# A minibinder against an Enterobacterales PRD domain-containing protein

The target, a PRD domain-containing protein from Enterobacterales: METRLKILYDAQVIDSAVYFGMLNVLTRLEQHWQLSIRHSQGEMLITHMANALMRASQGQVIPAIDDEILKEIETTAVFANIREINNDLLSLFTFQVPDYEVGYLLANLYGLHLAQQTAC

The starting minibinder, 80 residues long: SIQEALKFQLRLAVQYRLGGGSQEEQDAFAQVIKDLIEMIKKDPGLQRLAKFGEEQLAKIQNATSDAELNAVDKAFKAFN

The site was mostly helical. The binder's first helix lay against the target's Ile69, Tyr104, Ala107 and Leu114, its second crossed Ser40, Met44 and His48, and its fourth approached the target's acidic Asp66 and Glu68. All structures and binding effects described here were computed, and would need confirming by experiment.

## The first two helices and their margins

Lysine in place of Arg11, in the binder's first helix, left predicted affinity about unchanged. Lysine kept the salt bridge to the target's Glu72 but lost contact with Ile69, while binder Ala5 settled against target Leu114. The starting design remained the current lead.

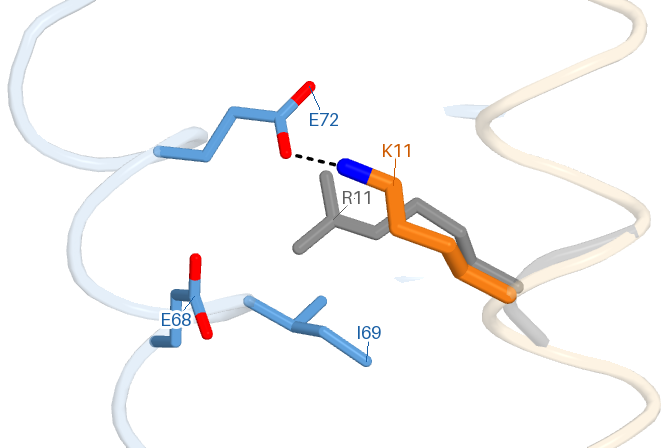
Lysine (orange) in place of Arg11 (gray), with the target's Glu68, Ile69 and Glu72 (blue). Dashes in these pictures mark polar contacts in a single prediction; the text goes by what most predictions agree on, which may be fewer bonds.

With histidine in place of Ala5, in the same helix, the design was predicted to bind more tightly and became the current lead. Alanine had only grazed the target's Leu114 and Thr118. Histidine lay against both, reached Ala115 and hydrogen-bonded to Thr118. A polar ring probably suited this mixture of hydrocarbon and hydroxyl groups.

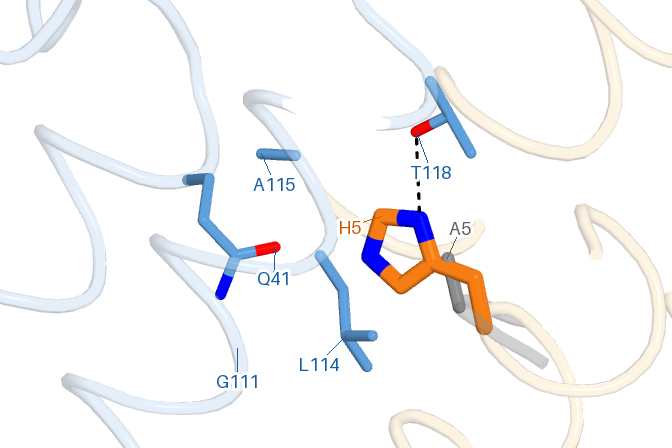
Histidine in place of Ala5, with the target's Gln41, Leu114, Ala115 and Thr118.

Glutamate in place of Asp35, in the second helix, scored level with the current lead and was set aside. Either acid could hydrogen-bond to the target's Ser40, and a new bond from binder His5 to target Gln41 brought no evident benefit.

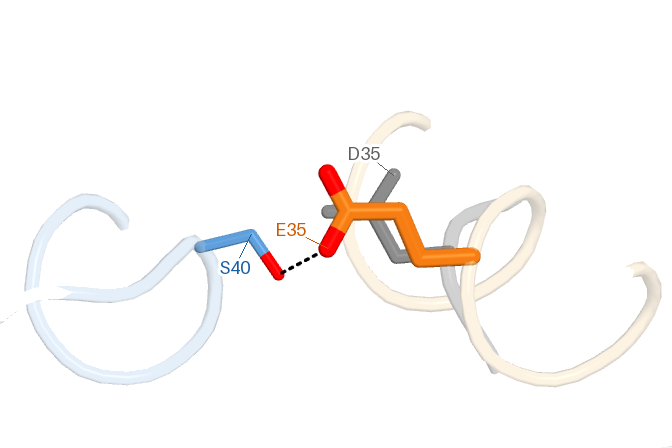
Glutamate in place of Asp35, with the target's Ser40.

Tyrosine in place of Glu24, also in the second helix, made little difference to predicted binding. The ring rested on the target's Leu8 and Val13, which glutamate had scarcely reached, but this patch seemed to offer little. Glu24 stayed.

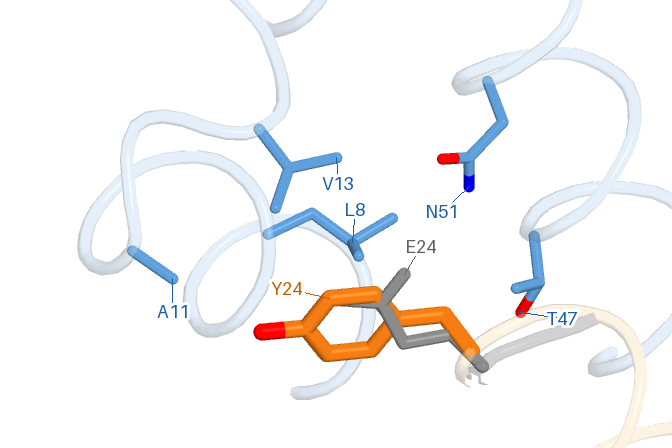
Tyrosine in place of Glu24, with the target's Leu8, Val13, Thr47 and Asn51.

Asparagine in place of Ile2, at the start of the first helix, held predicted affinity steady and was not kept. Both residues merely brushed the target's Thr118, which lost its hydrogen bond to binder His5 and gained contact with binder Met39.

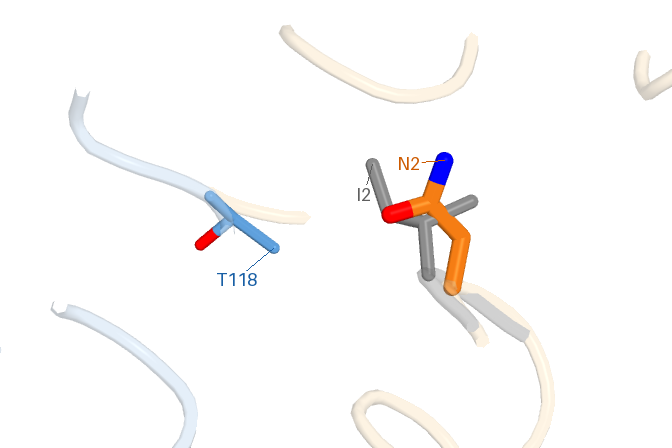
Asparagine in place of Ile2, with the target's Thr118.

## The connecting loop and the face of the first helix

With methionine in place of Gly21, in the loop between these helices, predicted affinity rose. Glycine had made no lasting contact, whereas methionine reached the target's His48, Ile62 and Tyr104. Covering this largely nonpolar surface was the likely benefit. Elsewhere in the binder, Glu25 gained a hydrogen bond to target His48, and Met39 replaced His5 in packing against target Thr118. The swap was carried forward.

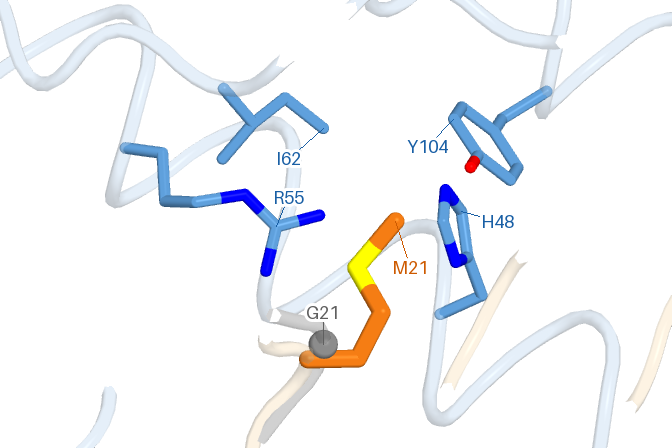
Methionine in place of Gly21, with the target's His48, Arg55, Ile62 and Tyr104.

Asparagine in place of Phe8, in the first helix, scored about even with the current lead. It retained the target's Tyr110 and Leu114 but gave up Ile69, Ile73 and Ala107. Binder Leu12 traded target Tyr104 for Ile69, and binder His5 bonded to target Gln41. These shifts did not clearly explain why losing the ring cost so little. Phe8 was retained.

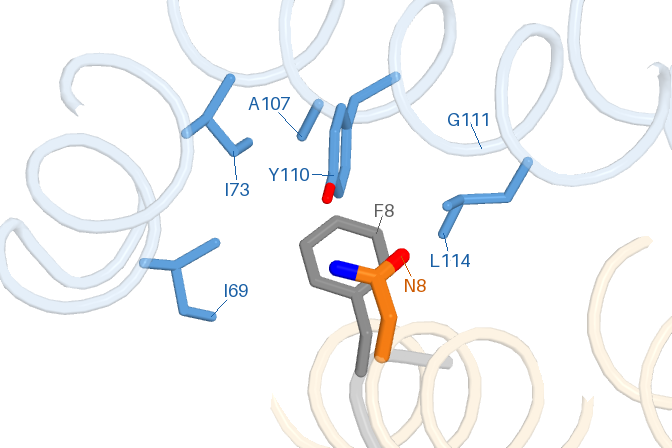
Asparagine in place of Phe8, with the target's Ile69, Ile73, Ala107, Tyr110 and Leu114.

Asparagine in place of the neighboring Gln9 scored above the current lead and was adopted. Both amides hydrogen-bonded to the target's Gln41, so the shorter one may have helped by letting the helix seat differently. Binder His5 now bonded to Gln41 too and lay against target Thr118 again, while binder Phe8 met target Gly111. In exchange, the binder's Phe8, Leu12 and Met39 drew away from the target's Ile69, Tyr104 and Thr118, respectively.

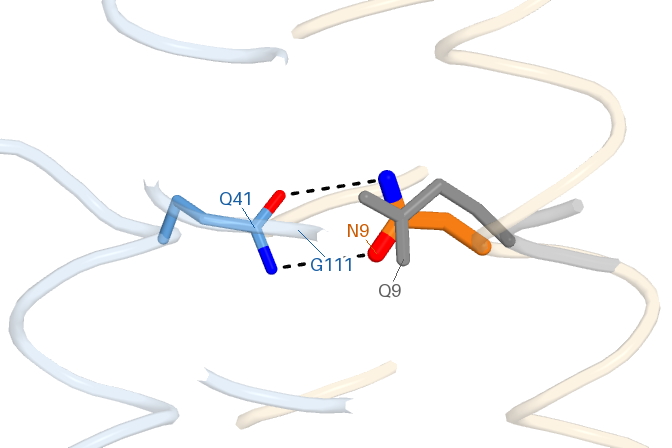
Asparagine in place of Gln9, with the target's Gln41 and Gly111.

## Around the rim of the interface

Alanine in place of Ile40, in the second helix, had no clear effect on predicted affinity and was dropped. Neither residue engaged the target steadily, although binder Ile2 lost contact with target Thr118, as did binder Met21 with target His48.

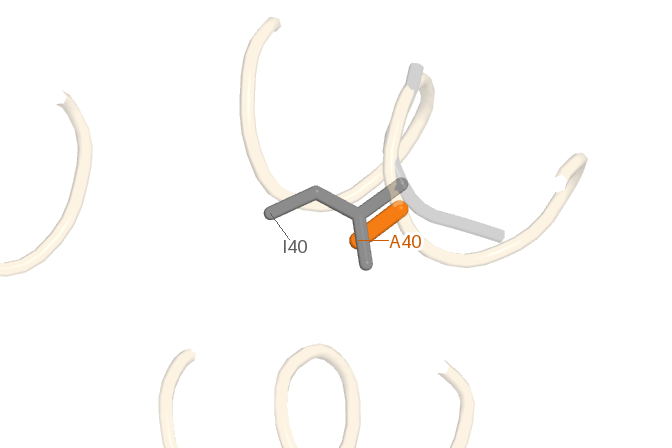
Alanine in place of Ile40, with no target residue near enough to show.

With asparagine in place of Lys77, in the fourth helix, the design was predicted to bind about as tightly. The salt bridge to the target's Glu68 disappeared, while binder Leu12 gained target Ile65 and Tyr104, and binder Met39 regained target Thr118. Either the bridge mattered little or the new packing offset its loss. Lys77 stayed.

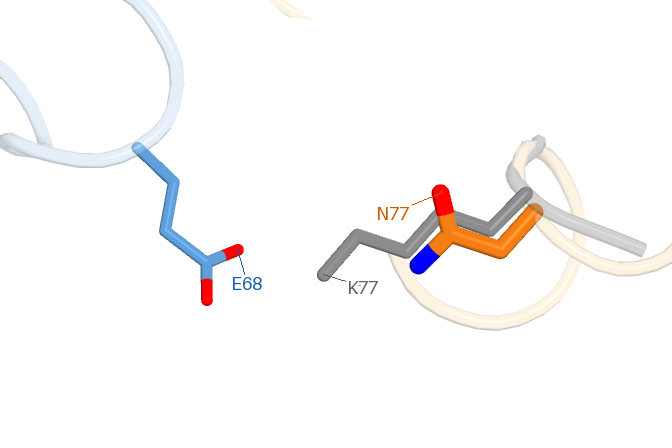
Asparagine in place of Lys77, with the target's Glu68.

Isoleucine in place of Met21 scored alongside the current lead, which kept methionine. The branched side chain still covered the target's Ile62 and Tyr104 but missed His48, against which binder Glu25 now packed. Nonpolar cover of the first two residues thus appeared to be what the loop needed.

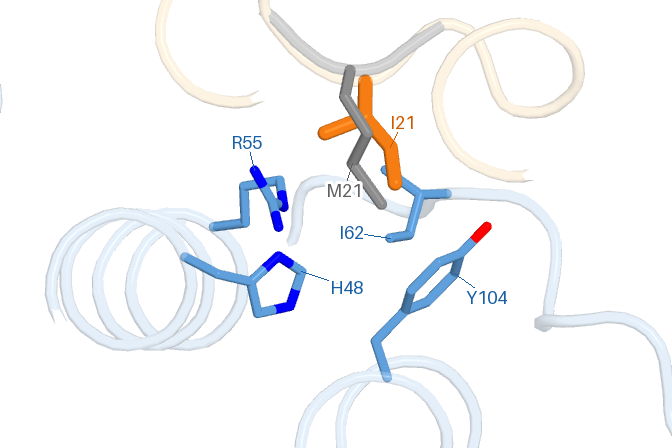
Isoleucine in place of Met21, with the target's His48, Arg55, Ile62 and Tyr104.

With alanine in place of His5, predicted affinity fell, and the swap was rejected. Alanine still touched the target's Leu114, but lost the packing against Ala115 and Thr118 and the hydrogen bonds to Gln41 and Thr118. Renewed contacts from binder Phe8 to target Ile69 and from binder Leu12 to target Tyr104 apparently could not compensate.

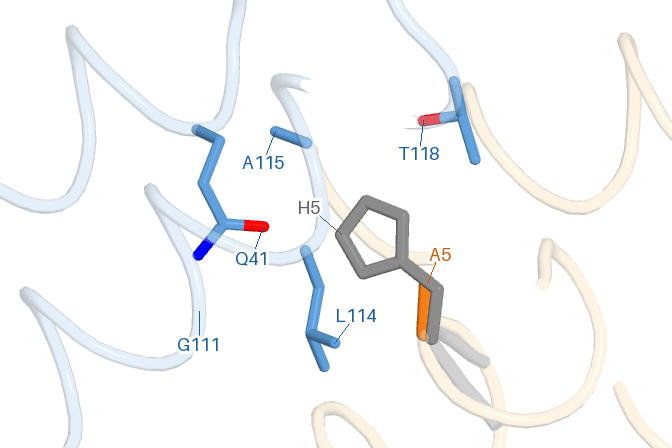
Alanine in place of His5, with the target's Gln41, Leu114, Ala115 and Thr118.

Threonine in place of Glu4, in the first helix, left predicted binding much as it was and was not adopted. Glutamate had hydrogen-bonded to the target's Tyr110, whereas threonine only skimmed Leu114. Contacts from binder Arg11 to target Ile69 and from binder Met21 to target His48 also lapsed, suggesting that none of these was essential.

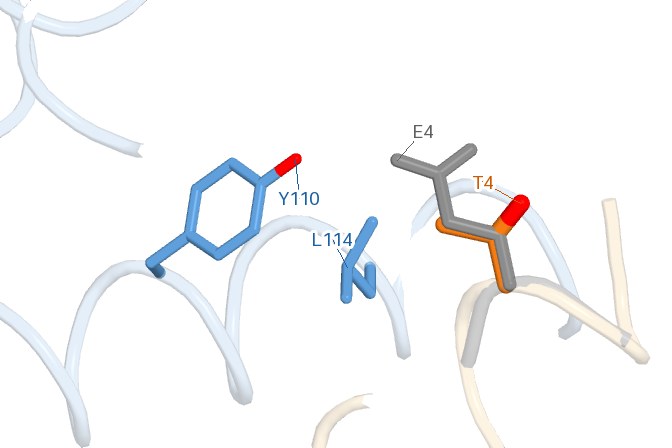
Threonine in place of Glu4, with the target's Tyr110 and Leu114.

## The surfaces around the target's Met44 and Ile69

With alanine in place of Phe29, in the second helix, the design was predicted to bind more tightly and became the current lead. Alanine preserved the ring's contact with the target's Met44, and binder Leu12 now reached both Met44 and Tyr104 of the target. Removing bulk may have allowed its neighbors a closer fit.

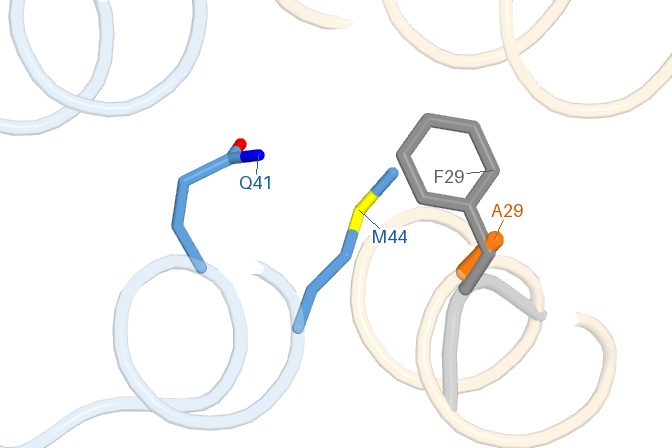
Alanine in place of Phe29, with the target's Gln41 and Met44.

Tyrosine in place of Phe8 hardly moved predicted affinity. The ring kept most of its contacts, exchanging packing against the target's Ala107 for a hydrogen bond to that residue's backbone, while binder Leu12 lost target Tyr104. As with asparagine, the position seemed tolerant of polarity. Phe8 stayed.

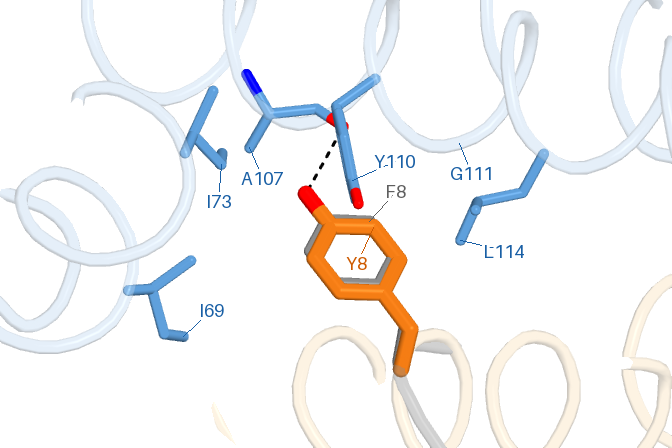
Tyrosine in place of Phe8, with the target's Ile73, Ala107, Tyr110, Gly111 and Leu114.

Alanine in place of Val32, in the second helix, scored on a par with the current lead and was set aside. It held the target's Ser40 and Met44 but lost Gln41. New packing by the binder's Phe8, Glu25 and Asp35, against target Ile69, Thr47 and Ser40 respectively, may have balanced the loss.

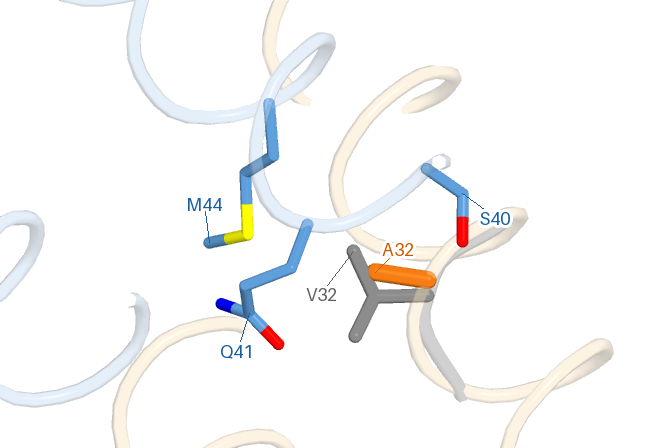
Alanine in place of Val32, with the target's Ser40, Gln41 and Met44.

Glutamate in place of Arg11 gave roughly the same predicted affinity, and arginine was kept. Contact with the target's Ile69 survived, but the salt bridge to Glu72 gave way to two neighboring negative charges. Together with the lysine design, this suggested that the ion pair contributed little, perhaps because water screened it.

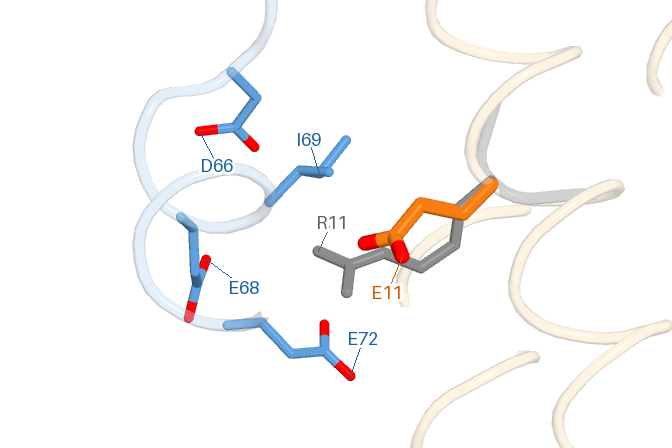
Glutamate in place of Arg11, with the target's Asp66, Glu68, Ile69 and Glu72.

## The interface as a whole

The best design of the series carried His5, Asn9, Met21 and Ala29. It was predicted to bind far more tightly than the start, and its interface was modelled with confidence.

Its sequence: SIQEHLKFNLRLAVQYRLGGMSQEEQDAAAQVIKDLIEMIKKDPGLQRLAKFGEEQLAKIQNATSDAELNAVDKAFKAFN

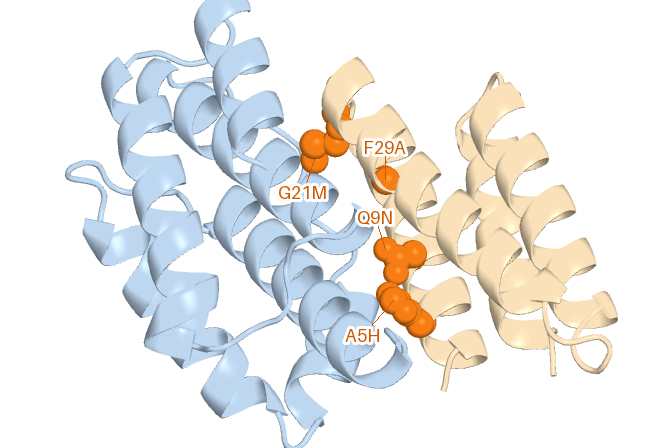
The final complex, with the target pale blue, the binder pale orange and the side chains that differ from the start as orange spheres.

At the center, the binder's Leu12, Gln15 and Tyr16 gathered around target Tyr104. Gln15 hydrogen-bonded to the backbone of target Asp66, and Tyr16 to target His48 and Asn108. Nearby, binder Glu25 paired with target Arg55, and binder Ala28 lay against target Met44 and Thr47. None of these positions was varied, so their importance rested on modelled contacts alone.

Among the binder positions tested, the predictions favored histidine at 5 for packing and hydrogen bonding, the shorter amide at 9, a hydrophobic side chain such as methionine or isoleucine at 21, and a small residue at 29. They were largely indifferent to the salt bridges at 11 and 77 and tolerated smaller side chains at 8 and 32. They argued against leaving target surface uncovered with alanine at 5 or glycine at 21, and against the extra length of glutamine at 9 or the bulk of phenylalanine at 29.